# Editing a nanobody against subtilisin-chymotrypsin inhibitor-2A

The surface this nanobody covers on subtilisin-chymotrypsin inhibitor-2A, from Triticinae, is one side of a helix, the loop that follows it and the edge of a strand. It mixes charged side chains, nonpolar patches and exposed backbone.

Target sequence: MESGGATAGVGAEKNSWPEVVGLSSEEAKKKIIEHKPDASVHVVPADSFVTMDYNTGRVRVFVDSNDKVTKAPRIG

Starting nanobody: QVQLVESGGGLVQAGGSLRLSCTASGYTSNIYAMAWYRQAPGKERELVAAIFDSGSTKYADSVKGRFTISRDNTKNTVSLQMDSLKPEDTAVYYCNALNLGGRSLPFERFWGQGTQVTVSS

A model of the two together, with the target as the first chain:
Amino acid sequence: MESGGATAGVGAEKNSWPEVVGLSSEEAKKKIIEHKPDASVHVVPADSFVTMDYNTGRVRVFVDSNDKVTKAPRIG
Amino acid sequence: QVQLVESGGGLVQAGGSLRLSCTASGYTSNIYAMAWYRQAPGKERELVAAIFDSGSTKYADSVKGRFTISRDNTKNTVSLQMDSLKPEDTAVYYCNALNLGGRSLPFERFWGQGTQVTVSS
Repeated sequence: MESGGATAGVGAEKNSWPEVVGLSSEEAKKKIIEHKPDASVHVVPADSFVTMDYNTGRVRVFVDSNDKVTKAPRIG
Repeated sequence: QVQLVESGGGLVQAGGSLRLSCTASGYTSNIYAMAWYRQAPGKERELVAAIFDSGSTKYADSVKGRFTISRDNTKNTVSLQMDSLKPEDTAVYYCNALNLGGRSLPFERFWGQGTQVTVSS
């Protein structure tokens, strides 16, 4: 029932950052890099077209014109 | 714009310890994180440990409990204390510094030349 501490010990690597939606690009970059220090973080306007390739080292951060993250960044 | 100099590598027997050091010079005021990576022959470079301006640290699972990263902010020096060394820790260890870019700019990364760590049984 409790054991919240047990879930904190899971070693699976994080692949998305829903918690940064609505934050500035700078705050999002900081949170991503502290979790995935080797990430290549690309800040992209939300209306931009991007490549459809998959890159395990890349995290795109889509932002609106107010520099607010519009959707959960993900590895890819 | 940032130069990194590593020291402290060498040959050590399994179970031994080494302390790596890395000093950043140049335009260091924008460094957000410093880290150690390593690369063994034929393998990809992997993160070993990182320390951030926030005080947060991150370690590879393979080194948790054995390695400790620390930083001396007054000298832009990061250290890696490596205890209970194993032959699989043999690699070239690279210091990395990460500058937080502007609003839409990517991080800028700077690398040292690397220092060899060899752990013999």

Numbering is sequential along each chain, not by an antibody scheme. All structures and binding effects here are computed estimates that await experimental testing.

The target's helix presents Lys29, Lys30, Ile33 and Glu34, followed by Pro37, Asp38 and Ala39 in the loop and Val41 in the strand. The binder meets them with its framework and its three variable loops, CDR1, CDR2 and CDR3. Each variant is built from and compared with the incumbent, the best design so far.

## Variant 1

What is the effect of lysine in place of Tyr32 in CDR1, arginine in place of Ser54 in CDR2 and alanine in place of Leu100 in CDR3?

Result: Predicted affinity falls sharply, and the starting design stays. In the incumbent, Tyr32 lies against the target's Lys30, Ile33 and Glu34, Tyr32 and Ser54 hydrogen-bond to that glutamate, and Leu100 rests on the lysine. The variant has no reliable pose. Losing nonpolar cover over the helix may matter, but no single edit can be blamed.

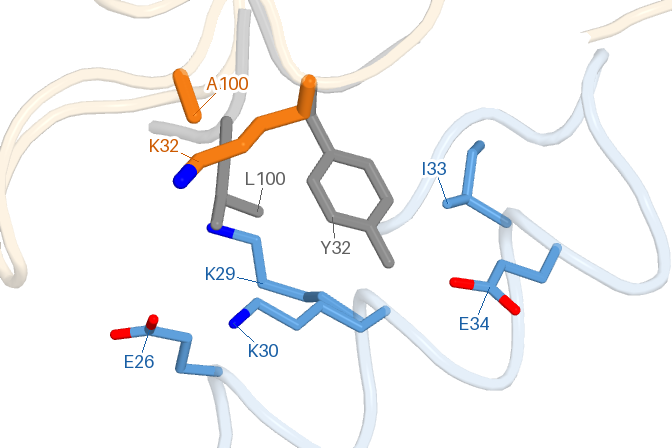
Lysine at 32 and alanine at 100, overlaid on the earlier pose near target Lys30, Ile33 and Glu34, with old side chains gray, new ones orange and target residues blue. Here and below, any dashes link polar atoms that lie close in one sampled model; the description keeps to bonds found in a majority of the models.

## Variant 2

How does the binder fare with histidine in place of Arg109 in CDR3?

Result: The edit is expected to reduce affinity and is dropped. Arg109 lies against the target's Asp38 and hydrogen-bonds to the backbone of its Pro37 and Ala39. Histidine only grazes the proline and alanine, suggesting that the shorter side chain reaches the loop poorly in this design.

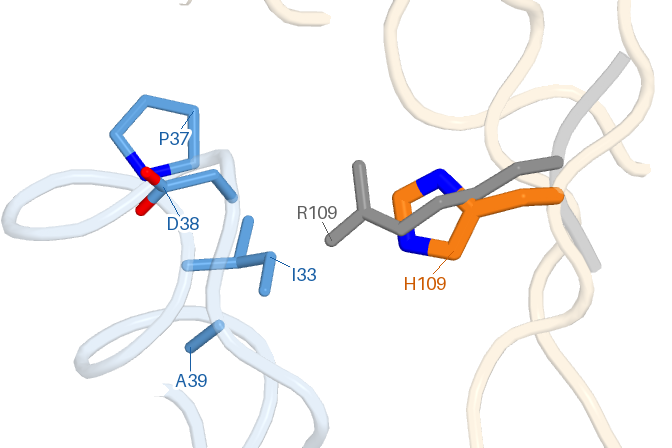
Histidine in place of Arg109, beside target Pro37, Asp38 and Ala39.

## Variant 3

What follows from serine in place of Phe52, aspartate in place of Ser56 and arginine in place of Lys58, all in CDR2?

Result: This variant is predicted to bind far more weakly and is discarded. Phe52 spans the target's Ile33, Glu34 and Pro37, Ser56 hydrogen-bonds to its Glu34, and Lys58 to the backbone of its His35. No dependable pose emerges after the edits. Removing the ring and placing an acid beside a glutamate are both plausible causes.

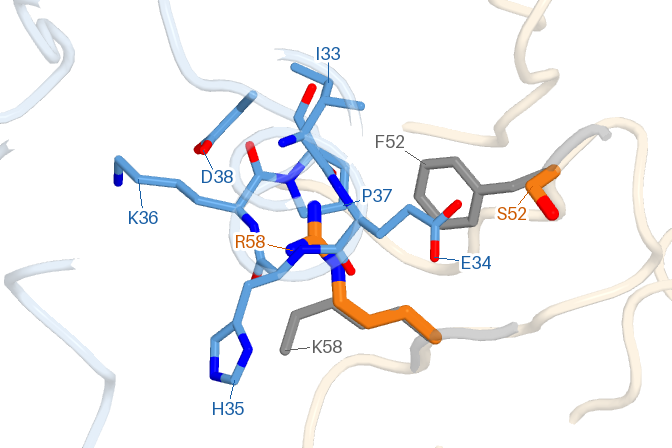
Serine at 52 and arginine at 58, overlaid on the earlier pose near target Ile33, Glu34, His35 and Pro37.

## Variant 4

What does tyrosine in place of Leu100 do?

Result: Predicted affinity is about the same, so the incumbent stays. Leucine rests on the target's Lys30, whereas tyrosine leans on its Glu26 and Lys29. The backbone of binder Arg103 gains a hydrogen bond to that Lys29, while binder Phe107 leaves target Val41. The gains and losses appear to cancel.

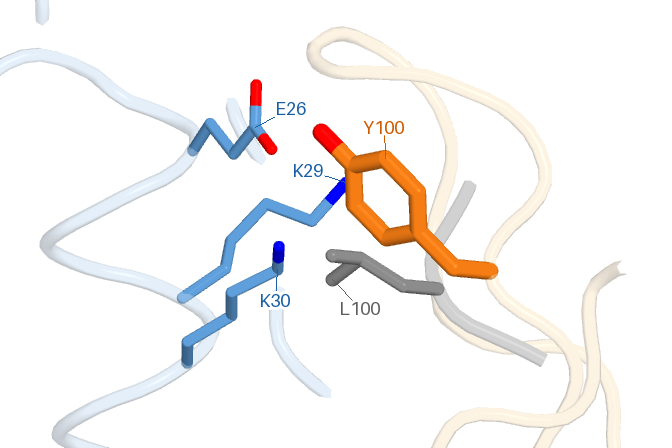
Tyrosine in place of Leu100, with target Glu26, Lys29 and Lys30.

## Variant 5

What about aspartate in place of Ser56 together with methionine in place of Leu100?

Result: The pair is computed to be strongly unfavorable and is rejected. With no trustworthy pose, neither Ser56's hydrogen bond to target Glu34 nor Leu100's contact with target Lys30 has a clear successor. Position 100 tolerates tyrosine, and variant 3 also carries this aspartate, so repulsion from the glutamate is the likelier explanation, though it is not isolated.

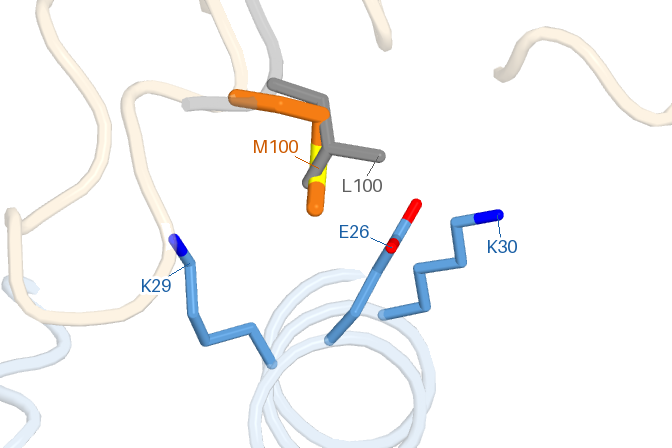
Methionine in place of Leu100, near target Glu26, Lys29 and Lys30.

## Variant 6

How do valine in place of Leu98 and glycine in place of Ser104, both in CDR3, affect the design?

Result: They are predicted to improve binding, and both enter the new incumbent. Valine keeps leucine's contact with target Ile33. Ser104 only brushes target Val43, and glycine makes no lasting contact.

Elsewhere, binder Leu100 gains contact with target Lys29 and Ile33, and binder Phe107 trades that lysine for target Ser40. The backbones of binder Gly102 and Leu105 lose their hydrogen bonds to the lysine. A smaller side chain and a more flexible backbone may let CDR3 settle differently, but this comparison cannot divide the credit.

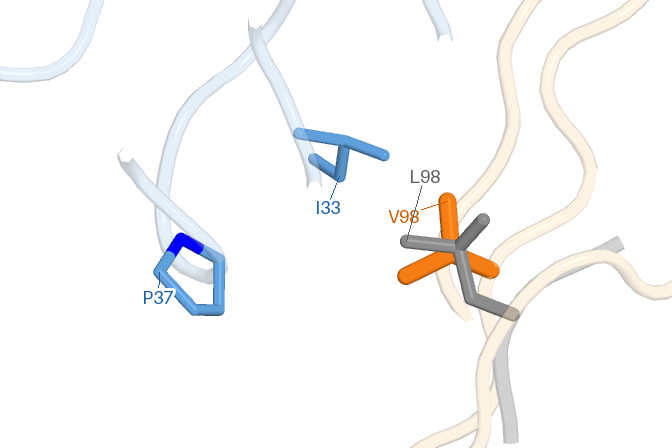
Valine in place of Leu98, with target Ile33 and Pro37.

## Variant 7

What happens with arginine in place of Lys58 alone?

Result: Predicted affinity holds roughly steady, and lysine stays. Both side chains touch target Pro37 and hydrogen-bond to the backbone of target His35, and arginine also reaches the backbone of target Glu34. Either long, positive side chain seems to suit the exposed carbonyls at the helix end.

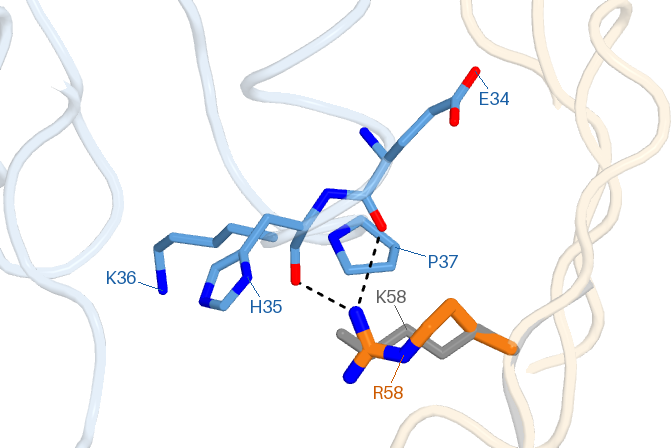
Arginine in place of Lys58, beside target Glu34, His35 and Pro37.

## Variant 8

How does valine in place of Phe107 in CDR3 compare?

Result: The edit is computed to be about neutral and is not kept. Phenylalanine touches the target's Ile33, Ser40 and Val41. Valine touches its Lys29, Ile33 and Val41 and forms a backbone-to-backbone hydrogen bond with the last. CDR3 also gains backbone bonds to target Ser25 and Lys29. However, binder Tyr32 and Leu100 leave target Ile33, and binder Tyr37 loses its bond to target Pro37, which may offset the gains.

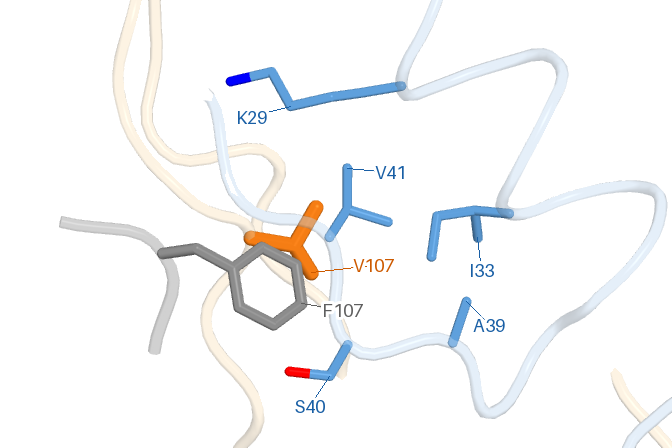
Valine in place of Phe107, among target Lys29, Ile33, Ser40 and Val41.

## Variant 9

What comes of threonine in place of Ser54, aspartate in place of Gly102 in CDR3 and histidine in place of Arg109?

Result: The combination is predicted to impair binding severely and is set aside. In the incumbent, Ser54 hydrogen-bonds to target Glu34, Gly102 skims target Lys29, and Arg109 bonds to the backbone of the target's loop. The variant's placement is too uncertain to show which edit is responsible, or whether aspartate ever pairs with the lysine.

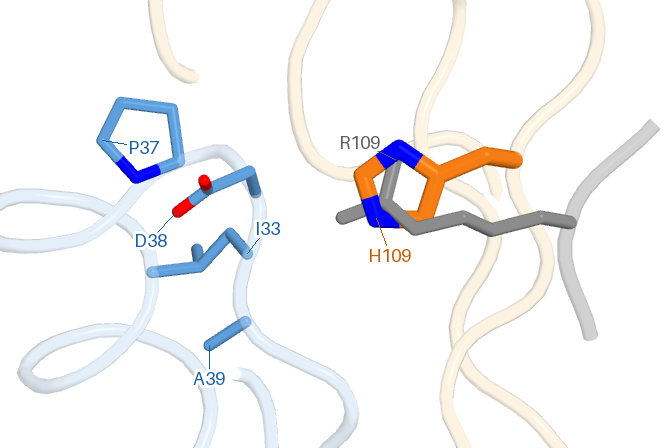
Histidine in place of Arg109, near target Pro37, Asp38 and Ala39.

## Variant 10

What changes with glutamine in place of Gly101 in CDR3?

Result: Predicted affinity falls, so glycine stays. Glycine lightly touches target Lys29, while glutamine finds no steady partner. Binder Leu100 loses its contact and backbone bond with that lysine, although binder Leu105 and Phe107 now engage it. Binder Tyr37 also loses its bond to target Pro37. The added side chain may disturb the loop's shape without contributing anything itself.

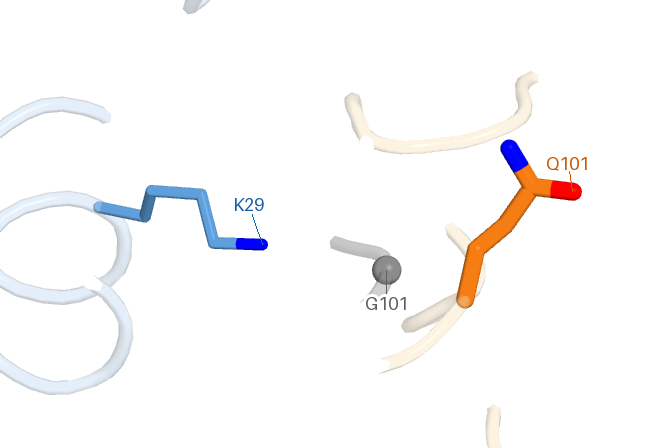
Glutamine in place of Gly101, near target Lys29.

## Variant 11

What does histidine in place of Arg109 do alone, now that the binder carries Val98 and Gly104?

Result: This variant is predicted to bind more tightly and becomes the incumbent. Histidine retains arginine's contact with target Asp38 and its hydrogen bond to the backbone of target Ala39, giving up the bond to target Pro37. Binder Tyr37 and Phe52 also lose interactions with that proline, and binder Leu100 with target Ile33, so the contacts do not explain the gain.

Histidine engages this loop more fully than in variant 2, perhaps because the intervening edits reposition CDR3.

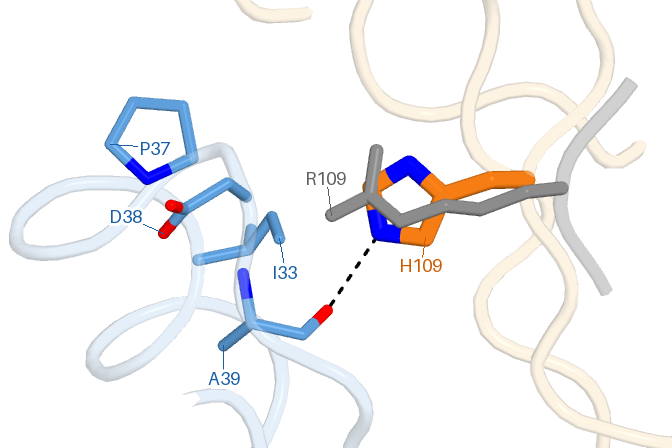
Histidine in place of Arg109, with target Pro37, Asp38 and Ala39.

## Variant 12

What is the outcome of tyrosine in place of Val98 with arginine in place of Gly102?

Result: The pair is expected to reduce affinity greatly, and neither edit is retained. Val98 sits against target Ile33, and Gly102 just reaches target Lys29. The variant cannot be placed with confidence. Both edits add considerable bulk near the helix, so either could be at fault.

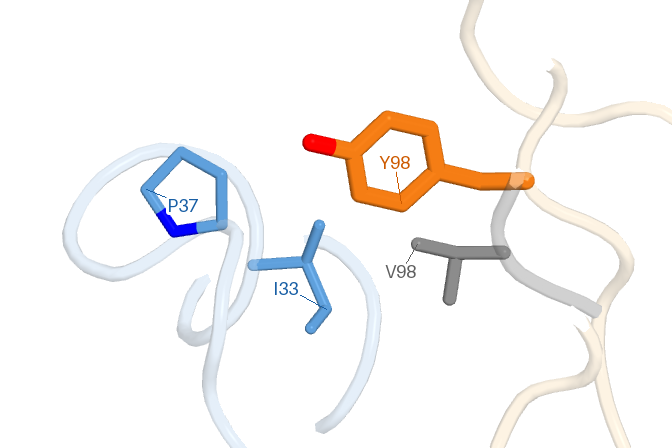
Tyrosine in place of Val98, near target Ile33 and Pro37.

## Variant 13

And tyrosine in place of Val98 by itself?

Result: Predicted affinity falls steeply, and valine stays. Tyrosine touches target Ile33 just as valine does, so the contacts offer no explanation. One inference is that the space suits a compact side chain and accommodates a ring only with strain.

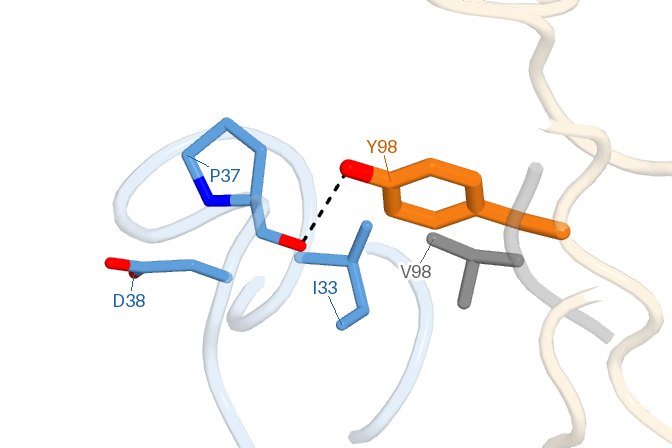
Tyrosine in place of Val98, with target Ile33, Pro37 and Asp38.

## Variant 14

How does arginine in place of Ser56 perform?

Result: Binding is predicted to be essentially unchanged, and serine remains. In this incumbent, serine makes only glancing contact with target Glu34, whereas arginine forms a salt bridge with it. The charge pair may only repay the cost of displacing water and immobilizing a long side chain.

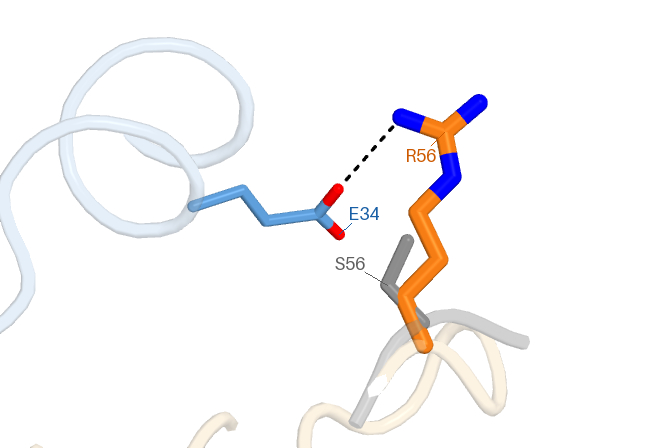
Arginine in place of Ser56, beside target Glu34.

## Variant 15

What does arginine in place of Gly102 do on its own?

Result: The edit is computed to be highly unfavorable and is not adopted. Glycine skims target Lys29, and with arginine there is no credible pose. With its present neighbors, position 102 may need glycine's flexibility, or may hold the new positive charge too near the lysine.

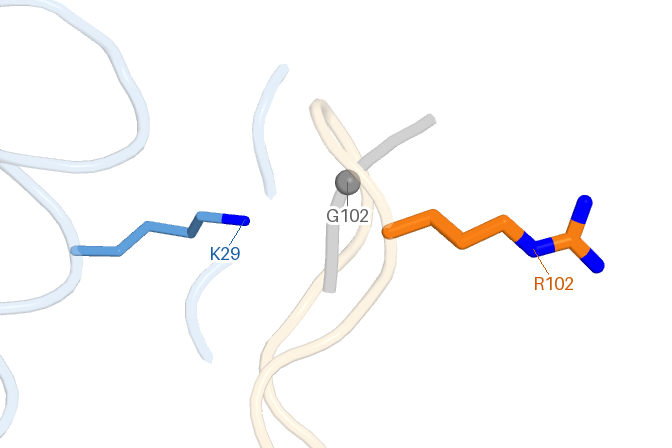
Arginine in place of Gly102, near target Lys29.

## Variant 16

What happens with leucine in place of Val98, restoring the starting residue?

Result: This variant is predicted to bind much more weakly, so valine is kept. Valine's contact with target Ile33 gives way to an unresolved pose. Leucine does reach that isoleucine in the starting design, so the preference for a smaller side chain seems stronger alongside the binder's Gly104 and His109.

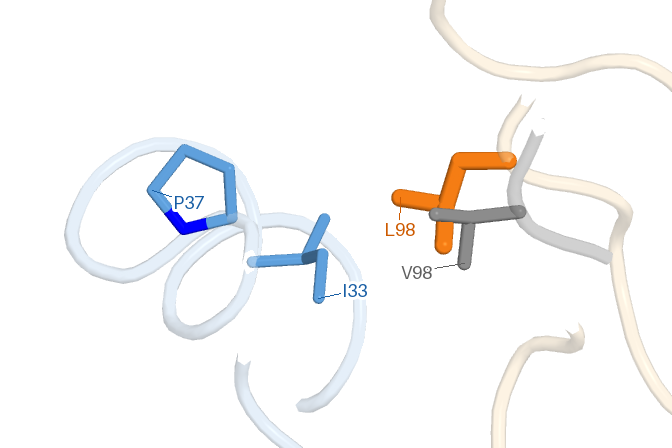
Leucine in place of Val98, near target Ile33 and Pro37.

## Variant 17

What is the effect of threonine in place of Phe107?

Result: Predicted affinity hardly moves, and the incumbent stands. Phenylalanine now lies along the target's Ala39, Ser40 and Val41. Threonine instead meets its Lys29, Ile33 and Val41, hydrogen-bonding to the valine's backbone through both main chain and side chain. Binder Gly102 and Leu105 regain backbone bonds to target Lys29, but binder Tyr32 leaves target Ile33 and binder Leu47 leaves target Pro37. As in variant 8, closer strand pairing seems to be offset elsewhere.

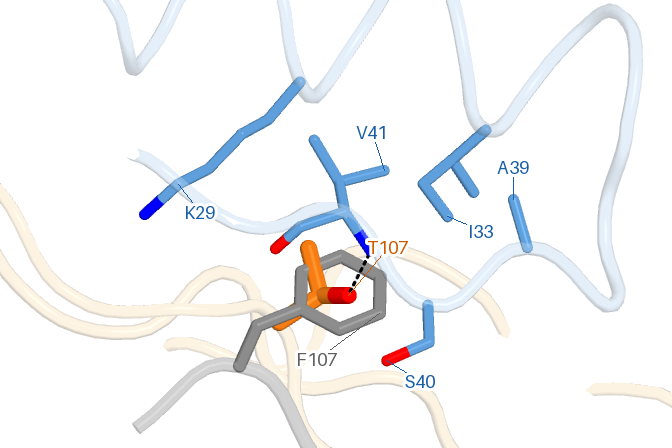
Threonine in place of Phe107, among target Lys29, Ile33, Ala39, Ser40 and Val41.

## Variant 18

How does CDR3 fare with arginine in place of Gly102, glycine in place of Leu105 and leucine in place of Phe107?

Result: Together these edits are expected to enhance affinity, and all are carried forward. Gly102 scarcely meets the target and Leu105 has no steady contact, but both replacements hydrogen-bond to target Lys29 through their backbones. Leu107 shifts from phenylalanine's position along the target's Ala39, Ser40 and Val41 to its Lys29, Ile33 and Val41, pairing backbones with the valine. Binder Arg103 gains a salt bridge with target Asp67 and binder Leu100 reaches target Glu26, while binder Lys58 loses its bond to target His35.

Arginine at 102 is predicted to impair binding alone, so its companions may reshape the loop to accommodate it. No single edit can claim the gain.

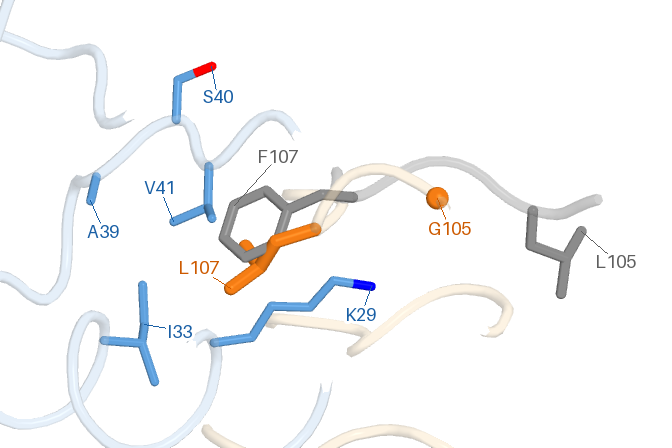
Leucine in place of Phe107 and glycine in place of Leu105, near target Lys29, Ile33 and Val41.

## What the predictions favor

Variant 18 is the best design overall, with a confidently modelled interface and predicted binding far stronger than at the start. Its edits all lie in CDR3: Val98, Arg102, Gly104, Gly105, Leu107 and His109.

Final nanobody: QVQLVESGGGLVQAGGSLRLSCTASGYTSNIYAMAWYRQAPGKERELVAAIFDSGSTKYADSVKGRFTISRDNTKNTVSLQMDSLKPEDTAVYYCNAVNLGRRGGPLEHFWGQGTQVTVSS

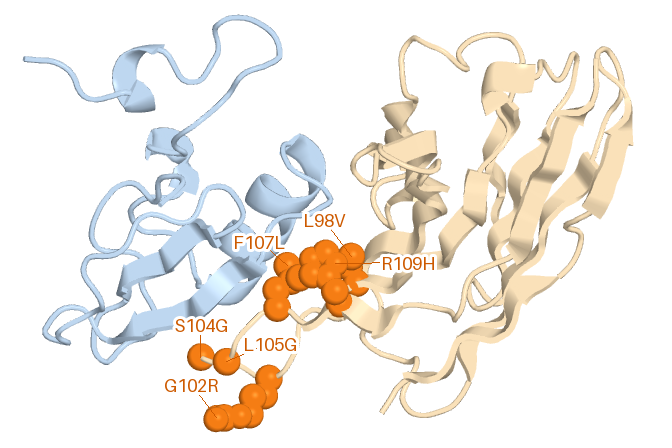
The final complex, with the target pale blue, the binder pale orange and side chains that differ from the start as orange spheres.

The predictions favor nonpolar cover around the target's Ile33, supplied by the binder's Tyr32, Phe52, Val98 and Leu107. Position 98 does best with compact valine. At 107, smaller side chains than phenylalanine accompany backbone pairing with target Val41, though valine or threonine alone brings no predicted gain.

Polar contacts surround this patch. The binder's Tyr32, Ser54 and Ser56 hydrogen-bond to target Glu34, the CDR3 backbone holds target Lys29, and binder Arg103 pairs with target Asp67. In the target's loop, Pro37 is covered by binder Leu47, Phe52 and Lys58, while Asp38 and Ala39 meet binder Tyr37 or His109.

The predictions argue against bulk at binder position 98 and glutamine at 101. They also suggest caution with aspartate at 56 or removal of the rings at 32 and 52, although these edits appear only in combinations. An extra hydrogen bond or salt bridge need not raise predicted affinity, and histidine at 109 and arginine at 102 are favored only with suitable neighbors in CDR3.